How does a small protein grip a surface that is part helix, part strand and part loop, with greasy and charged groups side by side? The target here, a BLUF domain-containing protein from Gammaproteobacteria, poses that problem: a binder has to cover nonpolar side chains while compensating the polar groups it takes away from water. Nothing below is measured; all structures and outcomes are computed predictions.

The target sequence: MNYQICYASQTTSSHEQLMVDLREILSTAMHFNYIHKIQGVLYFADNYFFQCLEGEQQQVLKLLDSIKKDPRHSHFHVLDERSAEHANFKDWSMKYVRKRSEVKSFFAELGSNTFNPYLLNPTSLERLLEILKDVQAETHG

The starting minibinder, 63 residues long: RRKYKNFGILDEDGELYPGQAPYEEGESLASVAAAIVRTAEERYPDQPEVIQFARELAERFAQ

Each trial mutates the working design, meaning the best binder so far, and is compared with it.

## Trial 1: N6P/P18A/R60Y

Would ordering N6P/P18A/R60Y give you a better binder? No, it is predicted to be worse.

In the starting binder, N6 on the first strand hydrogen-bonds to target D91, P18 on the second strand rests against target A137 and E138, and R60 on the second helix forms a salt bridge with target E24. The variant cannot be placed reliably, and the three effects cannot be separated.

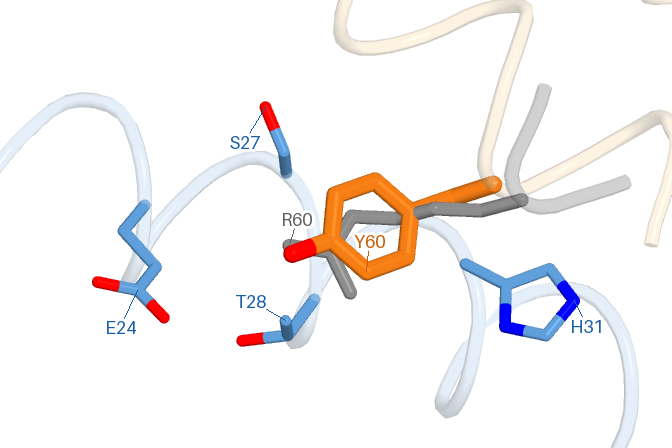
R60Y, with the old side chain gray, the new one orange, and target E24, S27, T28 and H31 blue. Only one of the repeated predictions is pictured each time, with dashes for its possible hydrogen bonds; the description keeps to bonds found in a majority of the models.

## Trial 2: N6P

What affinity change should you expect from N6P alone? A predicted decrease.

Binder N6 lies against target W92 and bonds to the backbone of target D91 through both its own backbone and its side chain. Proline lacks a backbone NH and a polar side chain, which plausibly undoes this arrangement, though no dependable structure confirms it.

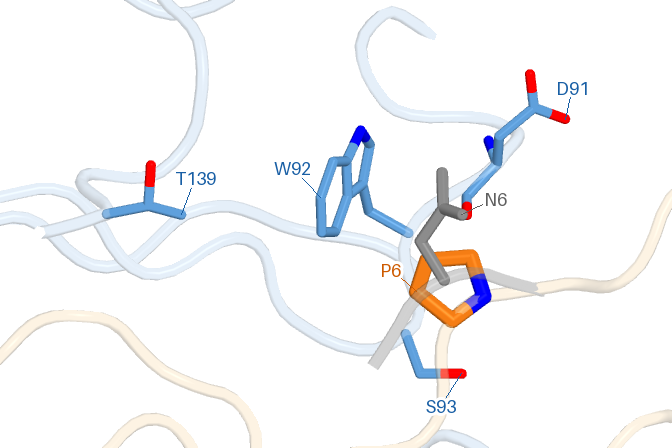
N6P beside target D91, W92, S93 and T139.

## Trial 3: N6G/E12W/L16M

Is N6G/E12W/L16M affinity-enhancing, affinity-reducing or neutral? It is modelled as affinity-reducing.

Glycine removes the N6 side chain, methionine replaces a leucine touching target Y96, and tryptophan enlarges a loop residue that only grazes target M19 and R23. With the binding geometry uncertain, any of them could be responsible.

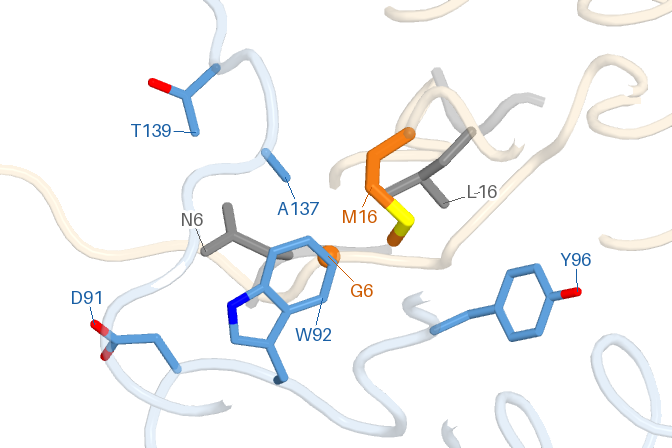
L16M and N6G overlaid on the working design's pose, near target D91, W92 and Y96.

## Trial 4: R60Y

Would R60Y by itself improve the binder? No, predicted binding is far worse.

Besides pairing with target E24, binder R60 hydrogen-bonds to target T28 and lies along S27 and H31. Tyrosine has no positive charge, so the starting design may depend on that salt bridge. The variant has no trustworthy placement to check this against.

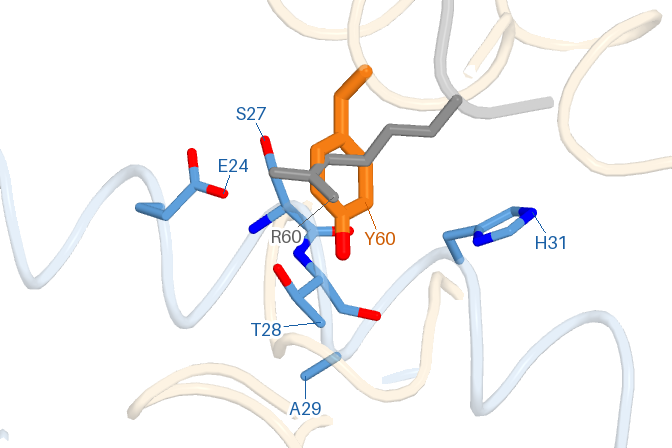
R60Y superimposed on the earlier pose, with target E24, S27, T28 and H31.

## Trial 5: F7M

How should affinity respond to F7M? With a large computed decrease.

Binder F7 reaches from the first strand to target M30 and Y34. Methionine is also nonpolar, but it is flexible and has no flat ring. The complex becomes uncertain, suggesting that greasiness alone is insufficient here.

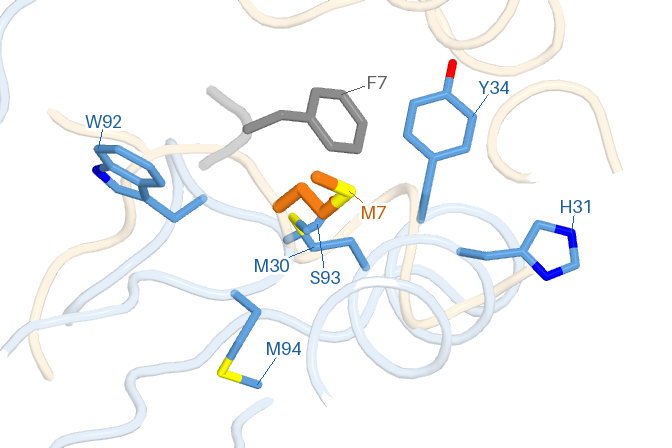
F7M overlaid on the earlier pose, among target M30, Y34 and W92.

## Trial 6: F7Q/Y23F/F61V

How would you classify F7Q/Y23F/F61V? The prediction is strongly affinity-reducing.

All three original binder rings touch target Y34, and F61 also meets target H31. One becomes a polar amide, one loses its hydroxyl and one shrinks. Thinner packing around Y34 is a reasonable guess, but no clear binding mode emerges.

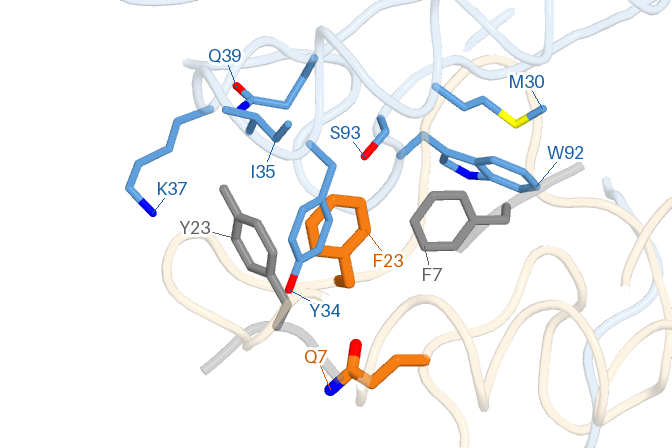
F7Q and Y23F laid onto the earlier pose, near target M30, Y34 and I35.

## Trial 7: D13L

Would D13L be a better binder to order? No, it is expected to bind less well.

Binder D13 sits in a loop and hydrogen-bonds to target R98 through its backbone, which leucine could also do. The variant's placement is unresolved, and the contacts do not explain the loss.

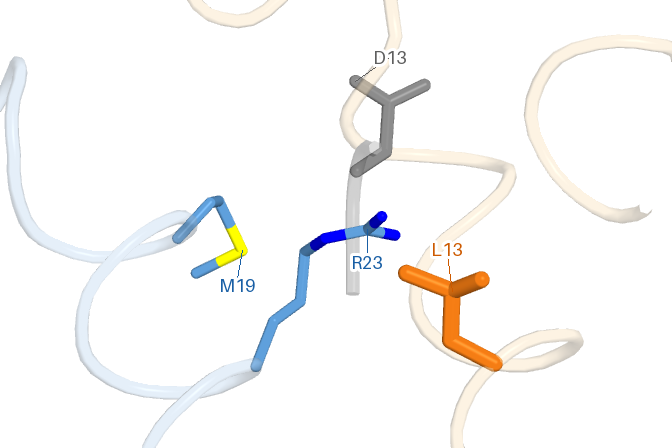
D13L superimposed on the earlier pose, with target M19 and R23.

## Trial 8: G8Q/P18A/R60Y

What happens to expected affinity with G8Q/P18A/R60Y? It rises greatly, and all three mutations enter the working design.

Binder G8 only brushes target M30 and W92. In a shifted pose, Q8 lies against target W92 and K95 and pairs its backbone with those of target M94 and Y96. Binder N6 adds a backbone bond to target M94, and binder I9 reaches target L26 and M30. Meanwhile, binder F7 leaves target Y34, and binder L10 leaves target R23.

Binder A18 makes no lasting contact, while Y60 stays along target S27, T28 and H31 without the salt bridge. Since R60Y alone does harm, the strand pairing around Q8 is an attractive explanation, but G8Q is not tested separately.

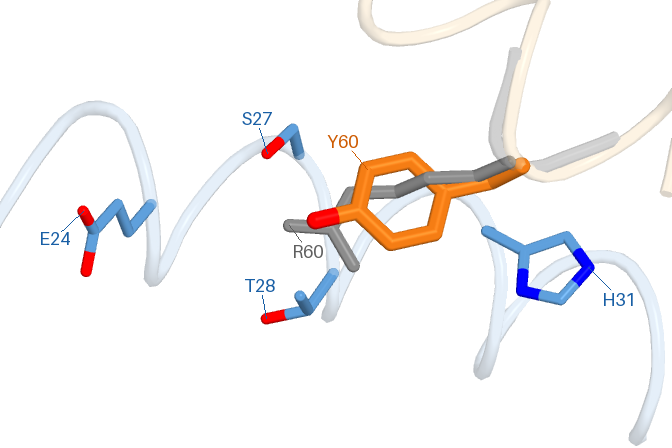
R60Y facing target E24, S27, T28 and H31.

## Trial 9: N6P

Does N6P enhance, reduce or preserve affinity in this new background? It sharply reduces predicted affinity.

The backbone of binder N6 now bonds with target D91, S93 and M94. Proline's constrained ring and missing NH probably disrupt that pairing, although the variant yields no reliable complex.

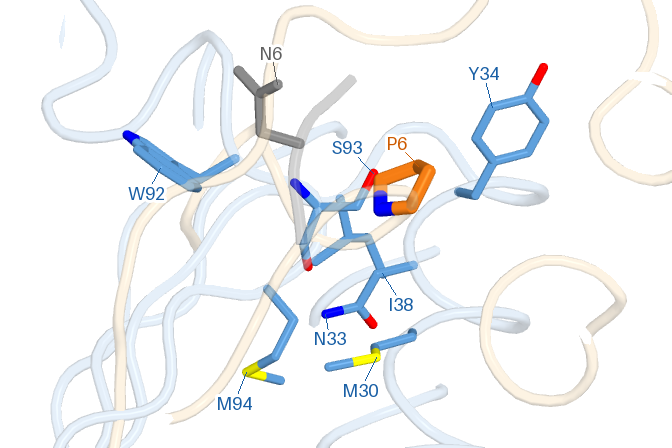
N6P overlaid on the working design's pose, near target W92, S93 and M94.

## Trial 10: N6P/E12S/E24P

Would N6P/E12S/E24P give you a better binder? No, a much worse one is predicted.

Serine removes the charge with which binder E12 now pairs with target K99, while binder E24 has no persistent target contact to lose. The geometry is unresolved, but N6P alone is already very costly and could account for the result.

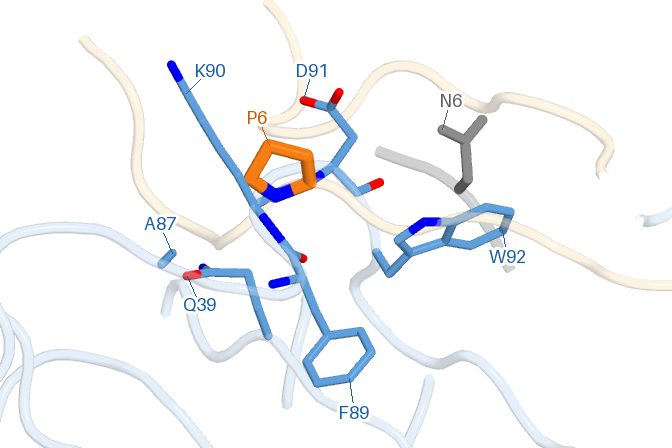
N6P laid onto the earlier pose, with target K90, D91 and W92.

## Trial 11: G14Q/Y23I/L57F

What affinity change follows G14Q/Y23I/L57F? A large predicted drop.

Binder G14 hardly meets the target, Y23 touches target Y34, and L57 sits against target S27 and M30. Lost glycine flexibility, a missing ring or crowding at the helix might each contribute. Without a credible pose, the cause stays open.

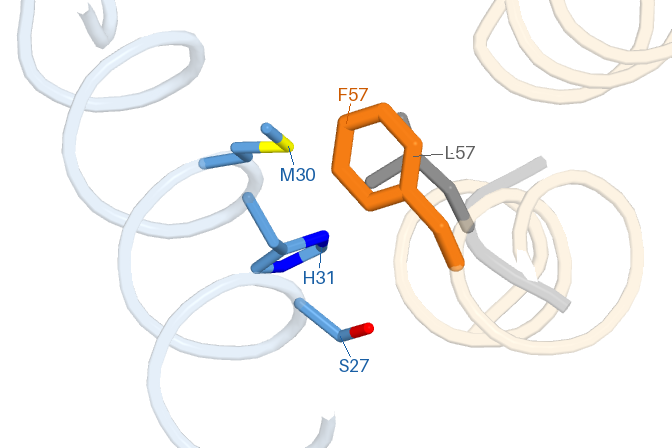
L57F beside target S27, M30 and H31.

## Trial 12: Q8F/L29K/L57A

Is Q8F/L29K/L57A enhancing, reducing or neutral? It is computed to be strongly affinity-reducing.

The mutations replace the glutamine beside target W92 and K95, put a charge where binder L29 touches target I35, and shorten the side chain against target S27 and M30. Each could weaken packing, but the variant finds no convincing placement.

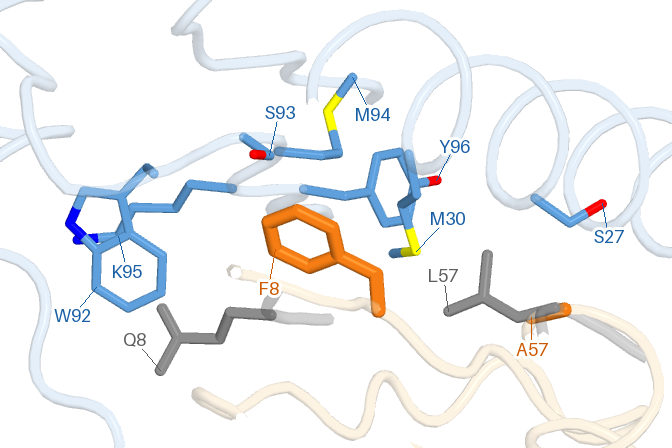
Q8F and L57A overlaid on the earlier pose, with target S27, M30, W92 and K95.

## Trial 13: K5F

Would ordering K5F get you a better binder? Yes, it is predicted to be far better, and it joins the working design.

On the first strand, binder K5 touches target Y34 and D91 and hydrogen-bonds to the backbone of target K90. F5 keeps only the Y34 contact, where an aromatic ring may fit better than a flexible, charged chain.

The pose also shifts. Binder N6 gives up its backbone pairing with target D91, S93 and M94, while binder Q8 gains packing against target Y96 and side-chain bonds to the backbones of Y96 and A137. The benefit may owe much to this rearrangement.

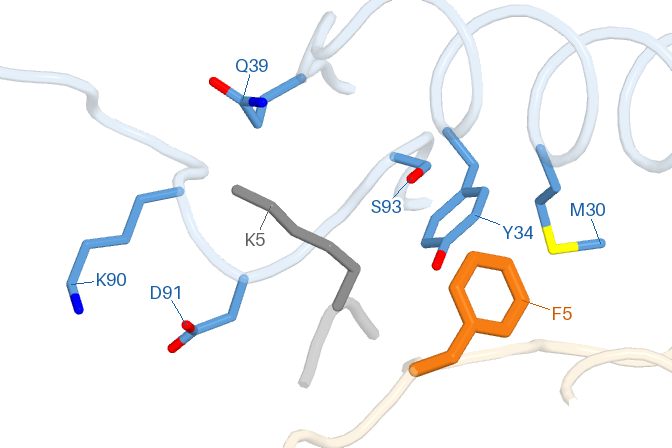
K5F among target Y34, K90, D91 and S93.

## Trial 14: Q8F

What should Q8F do to affinity? The prediction is a large decrease.

Binder F8 rests against target W92 and A137, but its ring cannot reproduce glutamine's hydrogen bonds to the target backbone. Binder E15 and L16 also lose bonds to target T139. The amide appears to supply a polar anchor that nonpolar bulk cannot replace.

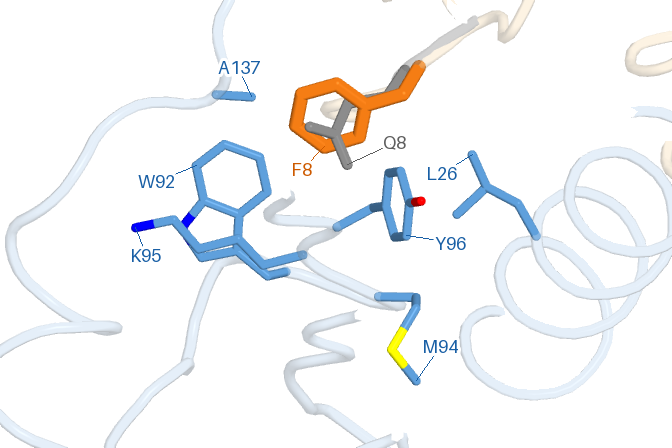
Q8F near target W92, Y96 and A137.

## Trial 15: L57V

Which class fits L57V: enhancing, reducing or neutral? It is modelled as affinity-reducing.

Binder L57 spans target S27 and M30, whereas valine reaches only M30. New contacts from binder F5 to target S93 and binder L10 to target Y96 do not compensate. Leucine's longer reach and greater preference for helices probably both help.

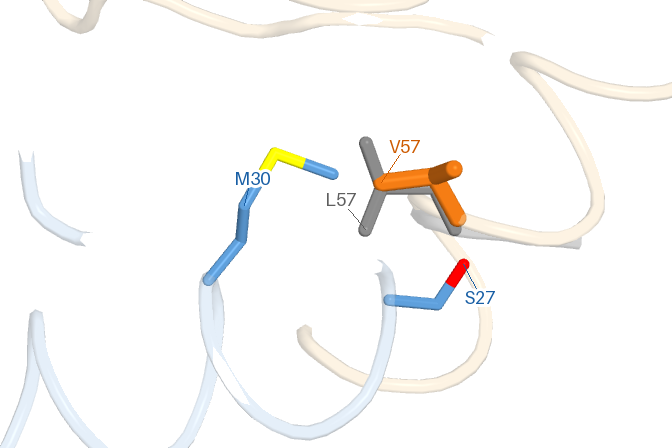
L57V opposite target S27 and M30.

## Trial 16: V32F

Would V32F improve on the working design? No, it is expected to bind far more weakly.

Binder V32, on the first helix, touches target Y34, as do binder F5, Y23, L29 and F61. A rigid ring may overcrowd this cluster, though there is no reliable structure to show a clash.

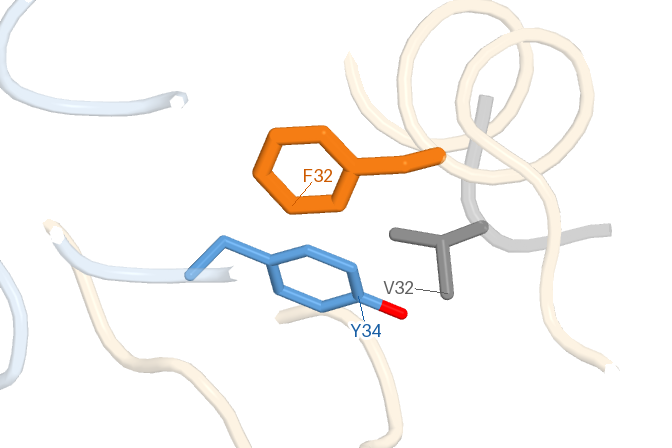
V32F beside target Y34.

## Trial 17: V32L

What affinity change is expected for V32L? None to speak of, so the working design keeps valine.

Leucine preserves the contact with target Y34, and binder Y60 picks up target T28. The position seems to accept a slightly larger aliphatic side chain without profiting from it.

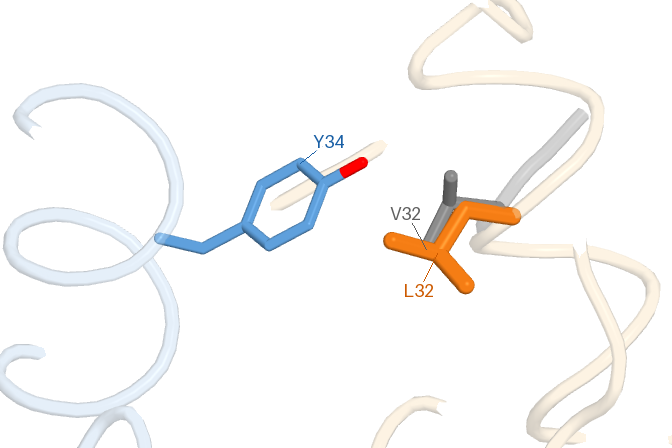
V32L beside target Y34.

## What this target wants

The best design overall carries K5F/G8Q/P18A/R60Y. It is predicted to bind far better than the start, with a confidently modelled interface.

Its sequence: RRKYFNFQILDEDGELYAGQAPYEEGESLASVAAAIVRTAEERYPDQPEVIQFARELAEYFAQ

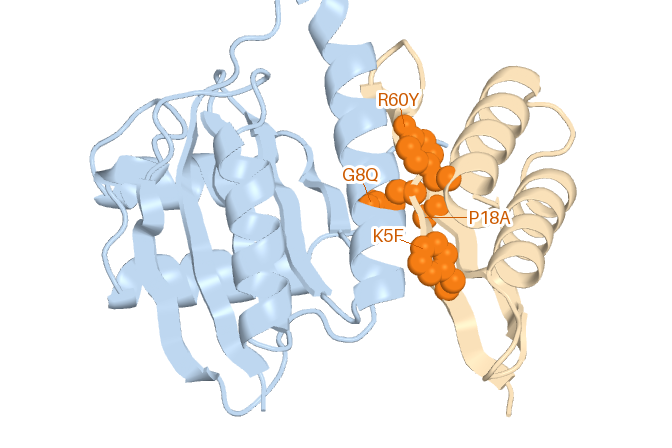
The final complex, with the target pale blue, the binder pale orange and side chains that differ from the start as orange spheres.

The predictions favor a fitted nonpolar cluster around target Y34: phenylalanine at binder position 5 and valine or leucine at 32, alongside binder Y23, L29 and F61. Along the same target helix, they favor leucine at binder position 57, spanning target S27 and M30.

At the target's strand and loops, they favor polar attachment. Binder Q8 bonds to the backbones of target Y96 and A137, binder N6 to target D91, and binder E15 and L16 to target T139.

They disfavor proline at binder position 6, phenylalanine at 8 or 32, and valine at 57, as well as F7M and D13L in the starting design. Tyrosine at 60 depends on context: it is costly alone and carried forward only together with G8Q and P18A.